The surface this antibody Fv covered was a mostly helical patch of a GIY-YIG domain-containing protein from Xenopus laevis, rich in charged side chains and flanked by loops. The structures and effects that follow are a structural model's predictions, plausible but unverified by experiment.

The target sequence was: MTLPNNQVPDINRPSRASQTQRKSSIIKGDSITHPLKGYKIPIKAYYTCNTDFVIYALKCPCGKMYIGQTSRQIKIRIREHKYSISNYDPENKKTHTPVGKHFYLHKHNSATLRWLVLEKVQLPQRGGDRKRLLLQTEARWIDRMNTVEPRGMNEAMSYKCFL

The starting heavy and light chains were: VH: QVQLVESGGGLVKPGGSLRLSCAASGFTFSNLYMSWVRQAPGKGLEWVGRIEPKADGGTTDYAAPVKGRFTFSRDDSKNTLYLQMSSLKTEDTALYYCTTEGPPNYGGGFYFYYWGQGTLVTVSS VL: DIQMTQSPSSLSASVGDRVTITCRASQSIDGILNWYQQKPGKAPKFLIYAANSLGGGVPSRFRGSGSGTDFTLTISSLQPEDFATYYCQQDYDDLFTFGQGTKVEIK

A model of the two together, with the target as the first chain:
Amino acid sequence: MTLPNNQVPDINRPSRASQTQRKSSIIKGDSITHPLKGYKIPIKAYYTCNTDFVIYALKCPCGKMYIGQTSRQIKIRIREHKYSISNYDPENKKTHTPVGKHFYLHKHNSATLRWLVLEKVQLPQRGGDRKRLLLQTEARWIDRMNTVEPRGMNEAMSYKCFL
Amino acid sequence: QVQLVESGGGLVKPGGSLRLSCAASGFTFSNLYMSWVRQAPGKGLEWVGRIEPKADGGTTDYAAPVKGRFTFSRDDSKNTLYLQMSSLKTEDTALYYCTTEGPPNYGGGFYFYYWGQGTLVTVSS
Amino acid sequence: DIQMTQSPSSLSASVGDRVTITCRASQSIDGILNWYQQKPGKAPKFLIYAANSLGGGVPSRFRGSGSGTDFTLTISSLQPEDFATYYCQQDYDDLFTFGQGTKVEIK
Repeated sequence: MTLPNNQVPDINRPSRASQTQRKSSIIKGDSITHPLKGYKIPIKAYYTCNTDFVIYALKCPCGKMYIGQTSRQIKIRIREHKYSISNYDPENKKTHTPVGKHFYLHKHNSATLRWLVLEKVQLPQRGGDRKRLLLQTEARWIDRMNTVEPRGMNEAMSYKCFL
Repeated sequence: QVQLVESGGGLVKPGGSLRLSCAASGFTFSNLYMSWVRQAPGKGLEWVGRIEPKADGGTTDYAAPVKGRFTFSRDDSKNTLYLQMSSLKTEDTALYYCTTEGPPNYGGGFYFYYWGQGTLVTVSS
Repeated sequence: DIQMTQSPSSLSASVGDRVTITCRASQSIDGILNWYQQKPGKAPKFLIYAANSLGGGVPSRFRGSGSGTDFTLTISSLQPEDFATYYCQQDYDDLFTFGQGTKVEIK
């Protein structure tokens, strides 16, 4: 594991046990590198495993990226991804997810999953549809980062209807 | 055939301790996400806590009423989940089930698919 | 914390009746709602996940519906083996909160 260079101290940490597990799998730094084009994209705020209404990125050891969204705390969604990797069964389609399939086919295990929060979607001041904004923001990141299969791990679904 | 069998329940005085066990068979135990759920006599179901596989971090999470008093552990070589209870209170009296979590749907959360028969804990002076 | 409220607390019904049980969450839980059946002296049995998806081996007379805060379990033609207590349960926040239960009794 490389030493963290741009890590900002977290004075509002969650419980020590939970934070320790999340930090060992978190991609550290104040920016993320575009997986194909190599330029750096700044991450504008410090986020924790307890942050909700987020757009997040997953990375596998082979460098492919998945972009997702959640209205729940990110740690909950990460647990679901880890479950999907650890319990992938090619003979049982109920266990199939895009990330789980990629990790299975490339013989990656859940311990090699790395992740970060890209953006927290703010509540519109006038009480607009935060879920719709979340989906639109996810679609913009998927497009920006070129994460649709085969270049990444995202499925080519109806995400374009949010652009 | 899959099976979960709880044991270790009994009568204990307030302030006491007790260790419950849940023996699993018919599973790849090391991959199981496990929970305890309890049910006070004549009452509804209450989640107690969860333990994750060691490969996924081995994280434990507890419901507020038991946090700091209950500790989960697992022994993958014996296919066994443990619940160590301490500082027991009369409101901890319940039938304690161990259960497994089923695969989440895409963002659809977890559910409890396999259940044991339960083991009764009675906390009374 | 997310609270789950079931209605009614109990009901009496005859074999063949349509039975409807509701479950309300104190906040939106999207569709992350499960249903369980428990007969006296037995462990709970899983029925429905993700609000409307039947578990394996669950009879098609069981139907779940709803999203957001309001959810419904319907039994289209009650059978003798369906007299039990039914629980909803949310997993939106990983705290697995159950409703208080609805007892379905023979009329």

Binder residues carry H: or L:, target residues have no prefix, and numbering runs sequentially along each chain. Each mutant was compared with the parent sequence, meaning the best design so far.

We begin with H:L32K + H:T59L + H:Y106F. H:L32 had no steady contact, H:T59 grazed Q21, and H:Y106 lay against T97 and P98. Predicted affinity improved, and this became the parent sequence. The lysine hydrogen-bonded to N87, the leucine met Q21 and R22, and the phenylalanine settled against R77, E80, H81 and T97. Broader contact may have helped, but no single edit could claim the credit.

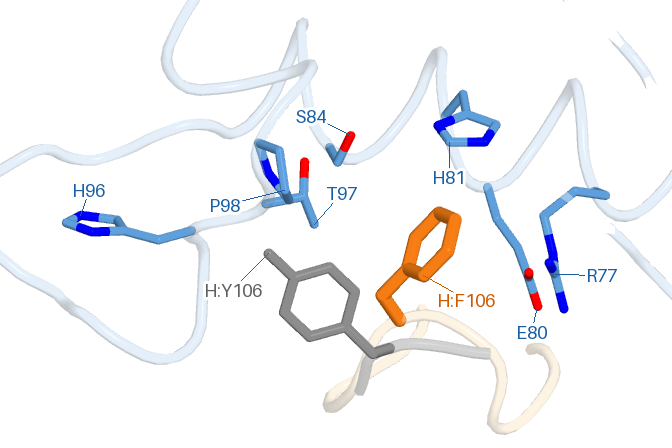
H:Y106F near R77, E80, H81 and T97, with the old side chain gray, the new one orange and target residues blue. Dashes in these pictures mark polar contacts in a single prediction; the text follows the consensus of the predictions, so the two can differ.

Let's talk about H:F106Y + L:I32K + L:F96Q. H:F106 held its new site, L:I32 leaned on R72, and L:F96 had no steady partner. The mutant hurt predicted binding. The tyrosine touched S84 and T97, the glutamine found nothing, and the lysine put positive charge beside R72, a plausible source of repulsion.

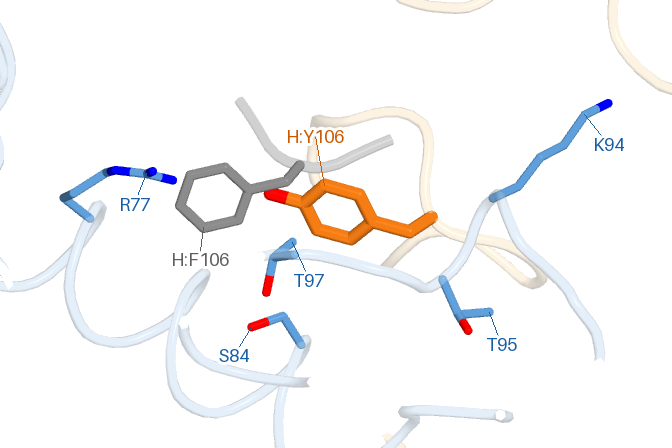
H:F106Y near R77, S84 and T97, with the old binder laid onto the new pose.

Here's what happened with H:K32G + H:D56K + H:P103A, where the old residues had bonded to N87, engaged K82, S86 and S110, and rested on Y83, respectively. Predicted affinity fell sharply, and the model could not place the binder reliably. Reversing a charge beside K82 was one suspect, though all three edits disturbed existing contacts.

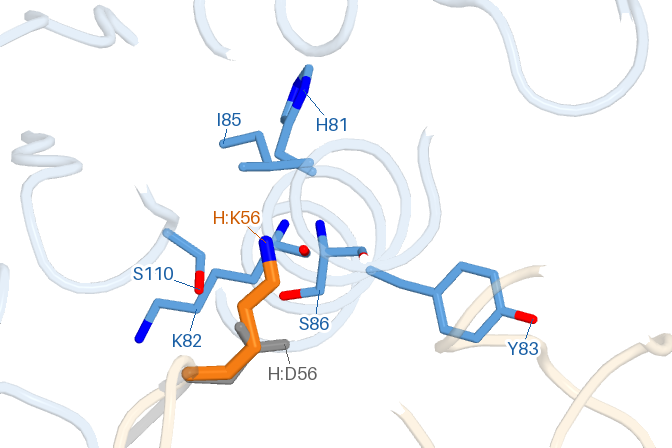
H:D56K near K82, S86 and S110, with the mutant laid onto the earlier pose.

H:P103F replaced a proline that touched only Y83. Computed affinity improved, giving us a new parent sequence. The phenylalanine covered E80 as well as Y83, and the backbones of L:D91 and L:Y92 gained hydrogen bonds to R72. The larger ring probably covered this helix face more fully.

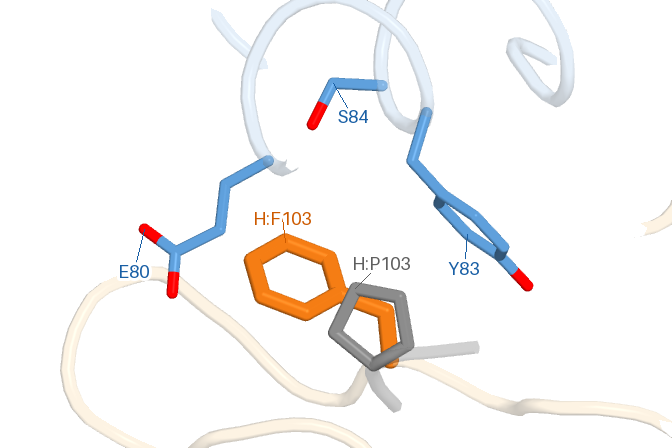
H:P103F beside E80, Y83 and S84.

Now consider H:F110Y, at a ring nestled against R79, E80 and Y83. It hurt modelled binding. The tyrosine kept E80 and Y83 but traded packing on R79 for a hydrogen bond to its backbone. That bond may not have repaid the cost of burying a hydroxyl.

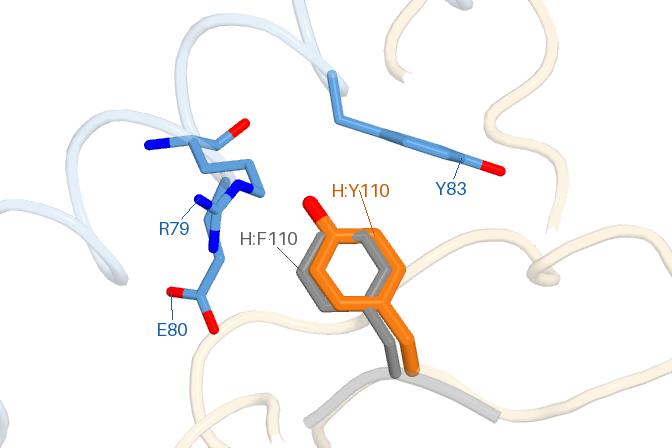
H:F110Y beside R79, E80 and Y83.

H:L59T + H:F103P + H:F106Y restored starting residues where the parent sequence touched Q21 and R22, E80 and Y83, and the site around H81. This lowered predicted affinity greatly. The threonine had no steady contact, the proline kept only Y83, and the tyrosine just brushed K94. The light chain's backbone bonds to R72 also went, so the cost probably reflected a broad loss of contact.

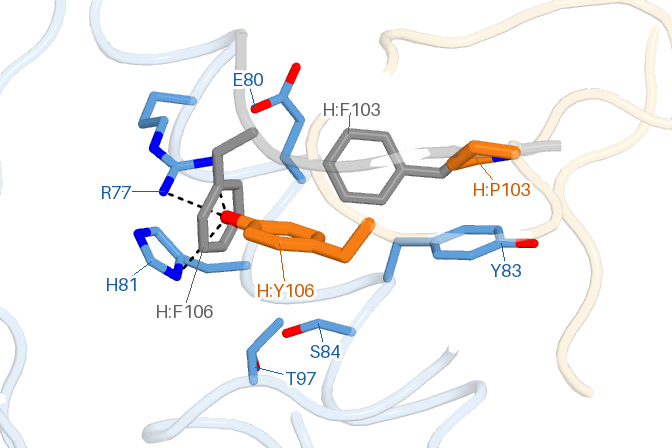
H:F106Y + H:F103P near R77, E80, H81 and Y83, with the old binder laid onto the new pose.

In H:F103P + H:G107T, the ring on E80 and Y83 changed along with a glycine that skimmed R77 and E80. Expected affinity was badly compromised. The proline again reached only Y83, the threonine made no lasting contact, and the binder shifted, with H:F106 losing R77 and H81. Losing the ring likely mattered, and threonine may also have strained the loop.

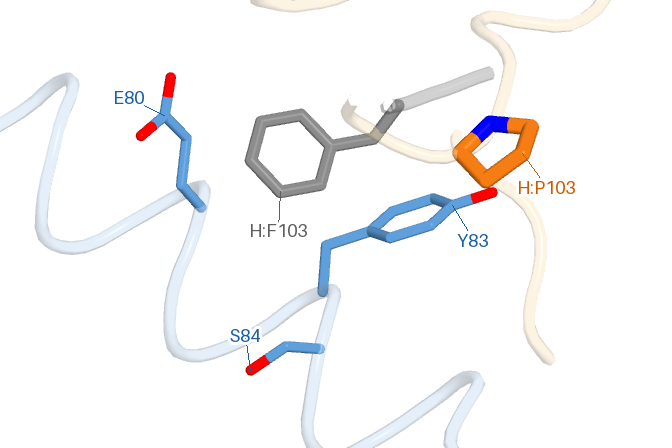
H:F103P beside E80, Y83 and S84.

Let's turn to H:G58Y + L:F96E. The glycine had no steady contact, and the phenylalanine barely reached R79. Predicted binding suffered. Neither replacement engaged the target, but the pose moved, and H:A55 and H:D56 lost hydrogen bonds to S110, K82 and S86. Perhaps that heavy-chain loop needed glycine's flexibility.

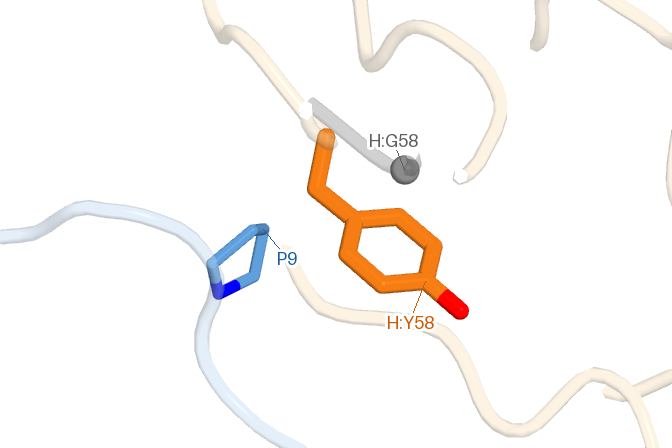
H:G58Y with the target's P9.

L:D30F replaced an aspartate that formed a salt bridge with K131. It lowered computed affinity steeply. The new ring found F53, but the binder moved and lost its backbone bonds to R72. New polar contacts elsewhere apparently could not make up for those bonds and the charge pair.

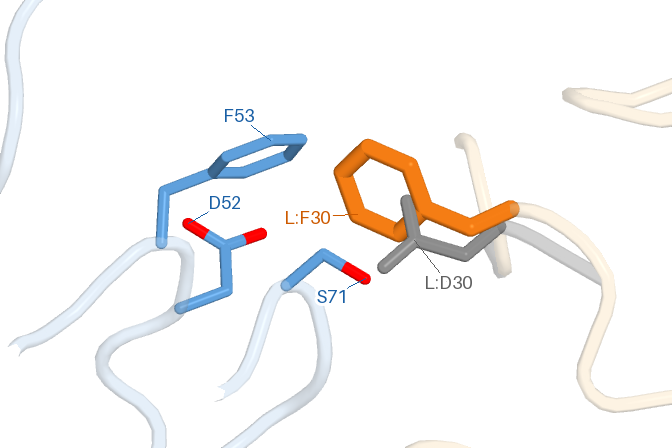
L:D30F near D52, F53 and S71, with the old binder laid onto the new pose.

H:L59T + L:Y92R changed the leucine on Q21 and R22 and a tyrosine that both lay against R72 and bonded to it through the backbone. Predicted affinity was severely compromised. The threonine kept R22, while the arginine still touched R72, paired with the target's D52 and bonded to the S71 backbone. However, the L:D30 bridge to K131 and the L:D91 bond to R72 disappeared, which may have outweighed the gains.

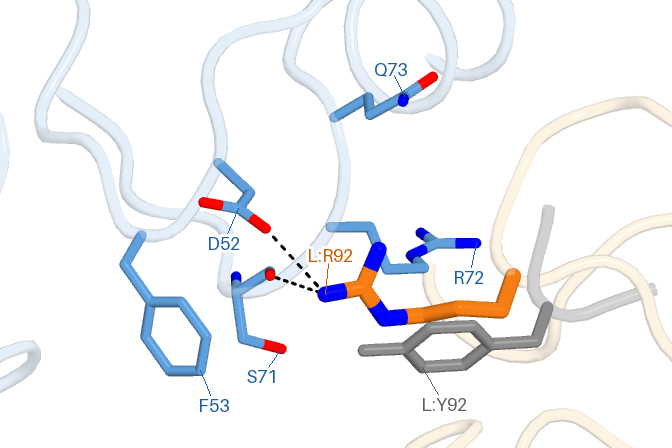
L:Y92R near D52, S71 and R72.

Let's look at H:E52D + L:D94N. The glutamate by now hardly touched R79, while the aspartate paired with R79 and rested on I76. The edits helped predicted binding and were carried forward in the parent sequence. In a shifted pose, H:D52 took up the salt bridge to R79, L:N94 kept I76, and H:Y33 bonded to the Y83 backbone. Moving the charge pair to the heavy chain may have seated the binder better, though neither edit was tried alone.

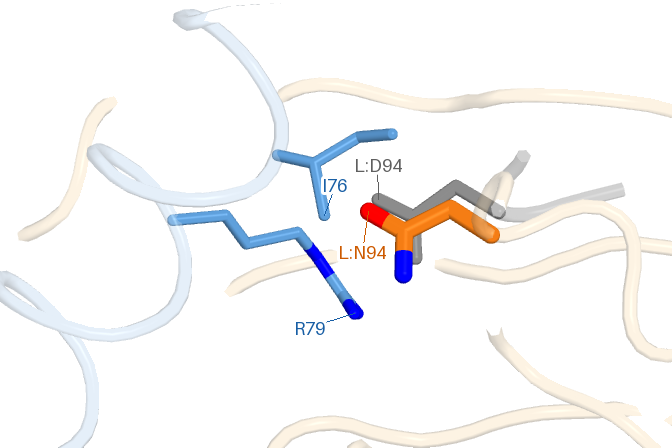
L:D94N beside I76 and R79.

Here's what H:G58I did, at a glycine with no steady target contact: it lowered modelled affinity. The isoleucine found no partner either, but the binder shifted, losing the bonds from H:Y33 to Y83 and from L:Y92 to R72. As with tyrosine here, a bulky residue may have distorted the loop.

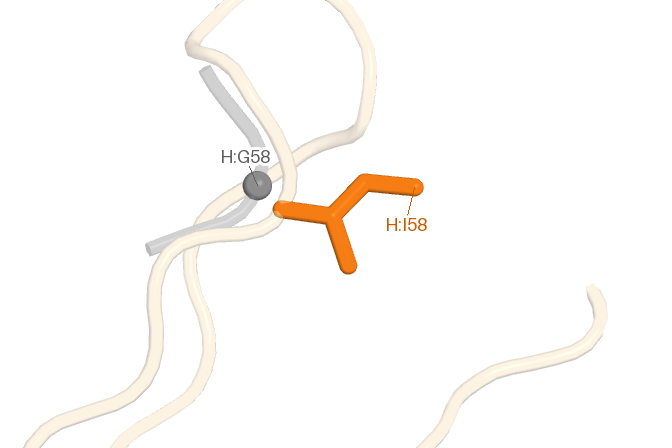
H:G58I, with no target residue close enough to draw.

H:N31T + H:F110E altered an asparagine bonded to S86 and N87 and the ring on R79, E80 and Y83. Predicted affinity was heavily compromised, and no dependable pose emerged. Putting an acid beside E80 in place of a nonpolar ring was a likely problem, though the asparagine may have mattered too.

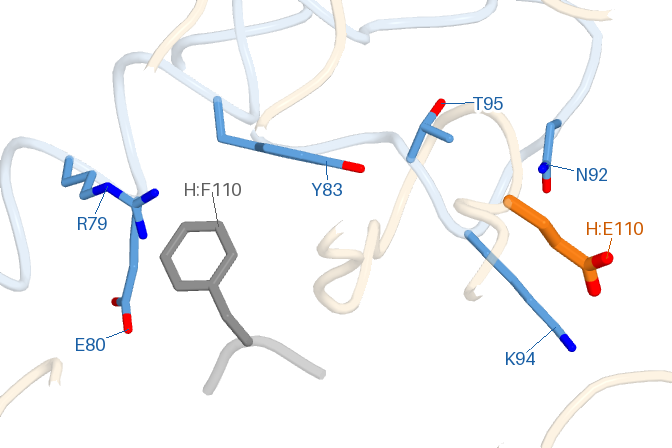
H:F110E near R79, E80 and Y83, with the mutant laid onto the earlier pose.

Now take H:Y33F + H:G57K + L:Y92I. H:Y33 lay on R79 and Y83 and bonded to the latter's backbone, H:G57 had no steady partner, and L:Y92 held R72. This mutant hurt expected binding badly. Both tyrosine replacements kept their packing without the hydrogen bonds, and the lysine only grazed S24. The pose shifted and the K131 bridge broke, suggesting that packing alone did not hold the binder in register.

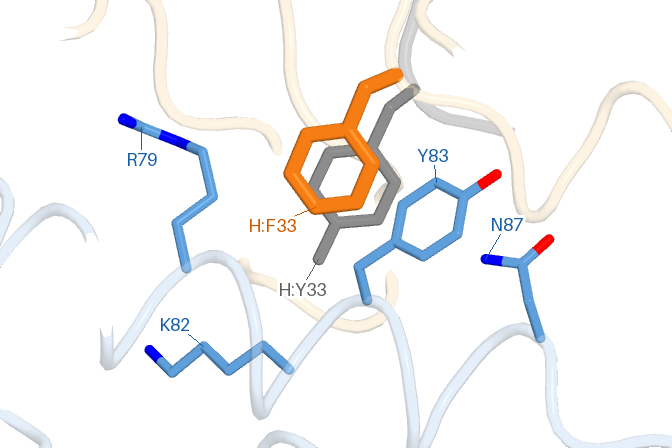
H:Y33F near R79, K82, Y83 and N87.

And here's what H:F106Y did by itself, at the ring against R77, E80, H81 and T97: it left predicted affinity about the same, so the parent sequence stayed. The tyrosine gave up that packing but bonded to the H96 backbone, while H:N105 gained bonds to S84, K94 and T95. Polar contacts seemingly compensated, which cautions against crediting or blaming this position for the earlier combined results.

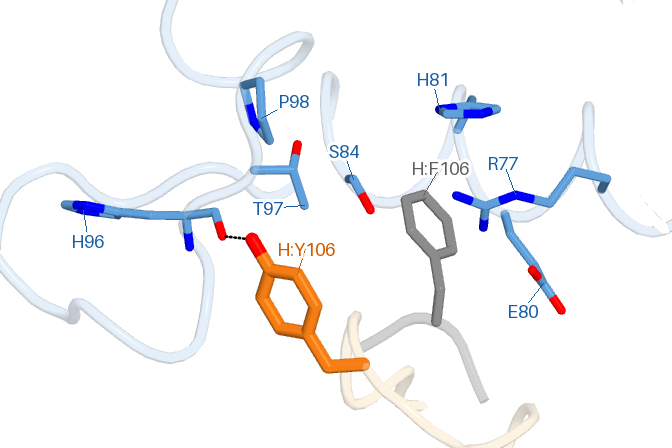
H:F106Y near R77, E80, H81, H96 and T97.

The best design carried H:L32K + H:E52D + H:T59L + H:P103F + H:Y106F + L:D94N. It was predicted to bind far better than the start, with a confidently modelled interface.

Its sequence was: VH: QVQLVESGGGLVKPGGSLRLSCAASGFTFSNKYMSWVRQAPGKGLEWVGRIDPKADGGLTDYAAPVKGRFTFSRDDSKNTLYLQMSSLKTEDTALYYCTTEGFPNFGGGFYFYYWGQGTLVTVSS VL: DIQMTQSPSSLSASVGDRVTITCRASQSIDGILNWYQQKPGKAPKFLIYAANSLGGGVPSRFRGSGSGTDFTLTISSLQPEDFATYYCQQDYDNLFTFGQGTKVEIK

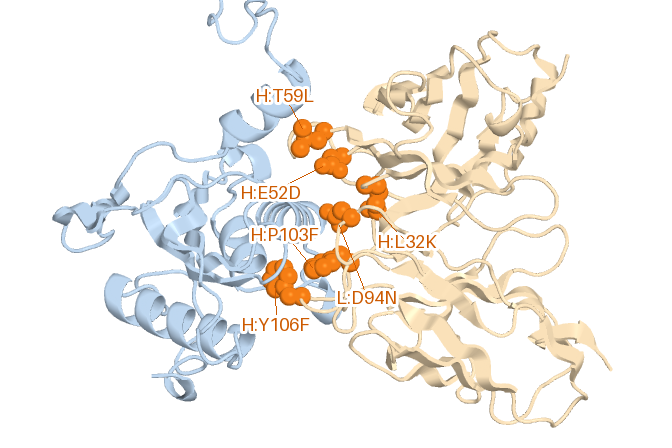
The final complex, with the target pale blue, the binder pale orange and side chains that differ from the start as orange spheres.

So what did this target want? The predictions favored aromatic rings over R79, E80 and Y83, most clearly phenylalanine at H:103 and H:110, where single edits isolated the effect. H:Y33 added packing and a hydrogen bond, and H:106 accepted either phenylalanine or tyrosine. Around this core, the favored design set acids against basic residues: H:D52 and H:E101 at R79, H:D56 near K82, and L:D30 at K131. H:N31 held S86 and N87, L:I32 and L:Y92 held R72, and a neutral L:N94 sufficed on I76.

The predictions argued against a hydroxyl at H:110, a bulky residue at H:58, and trading the L:D30 charge for a ring. Less certainly, since those edits came in combinations, they disfavored lysine beside R72 or K82, an acid beside E80, and replacing H:Y33 or L:Y92.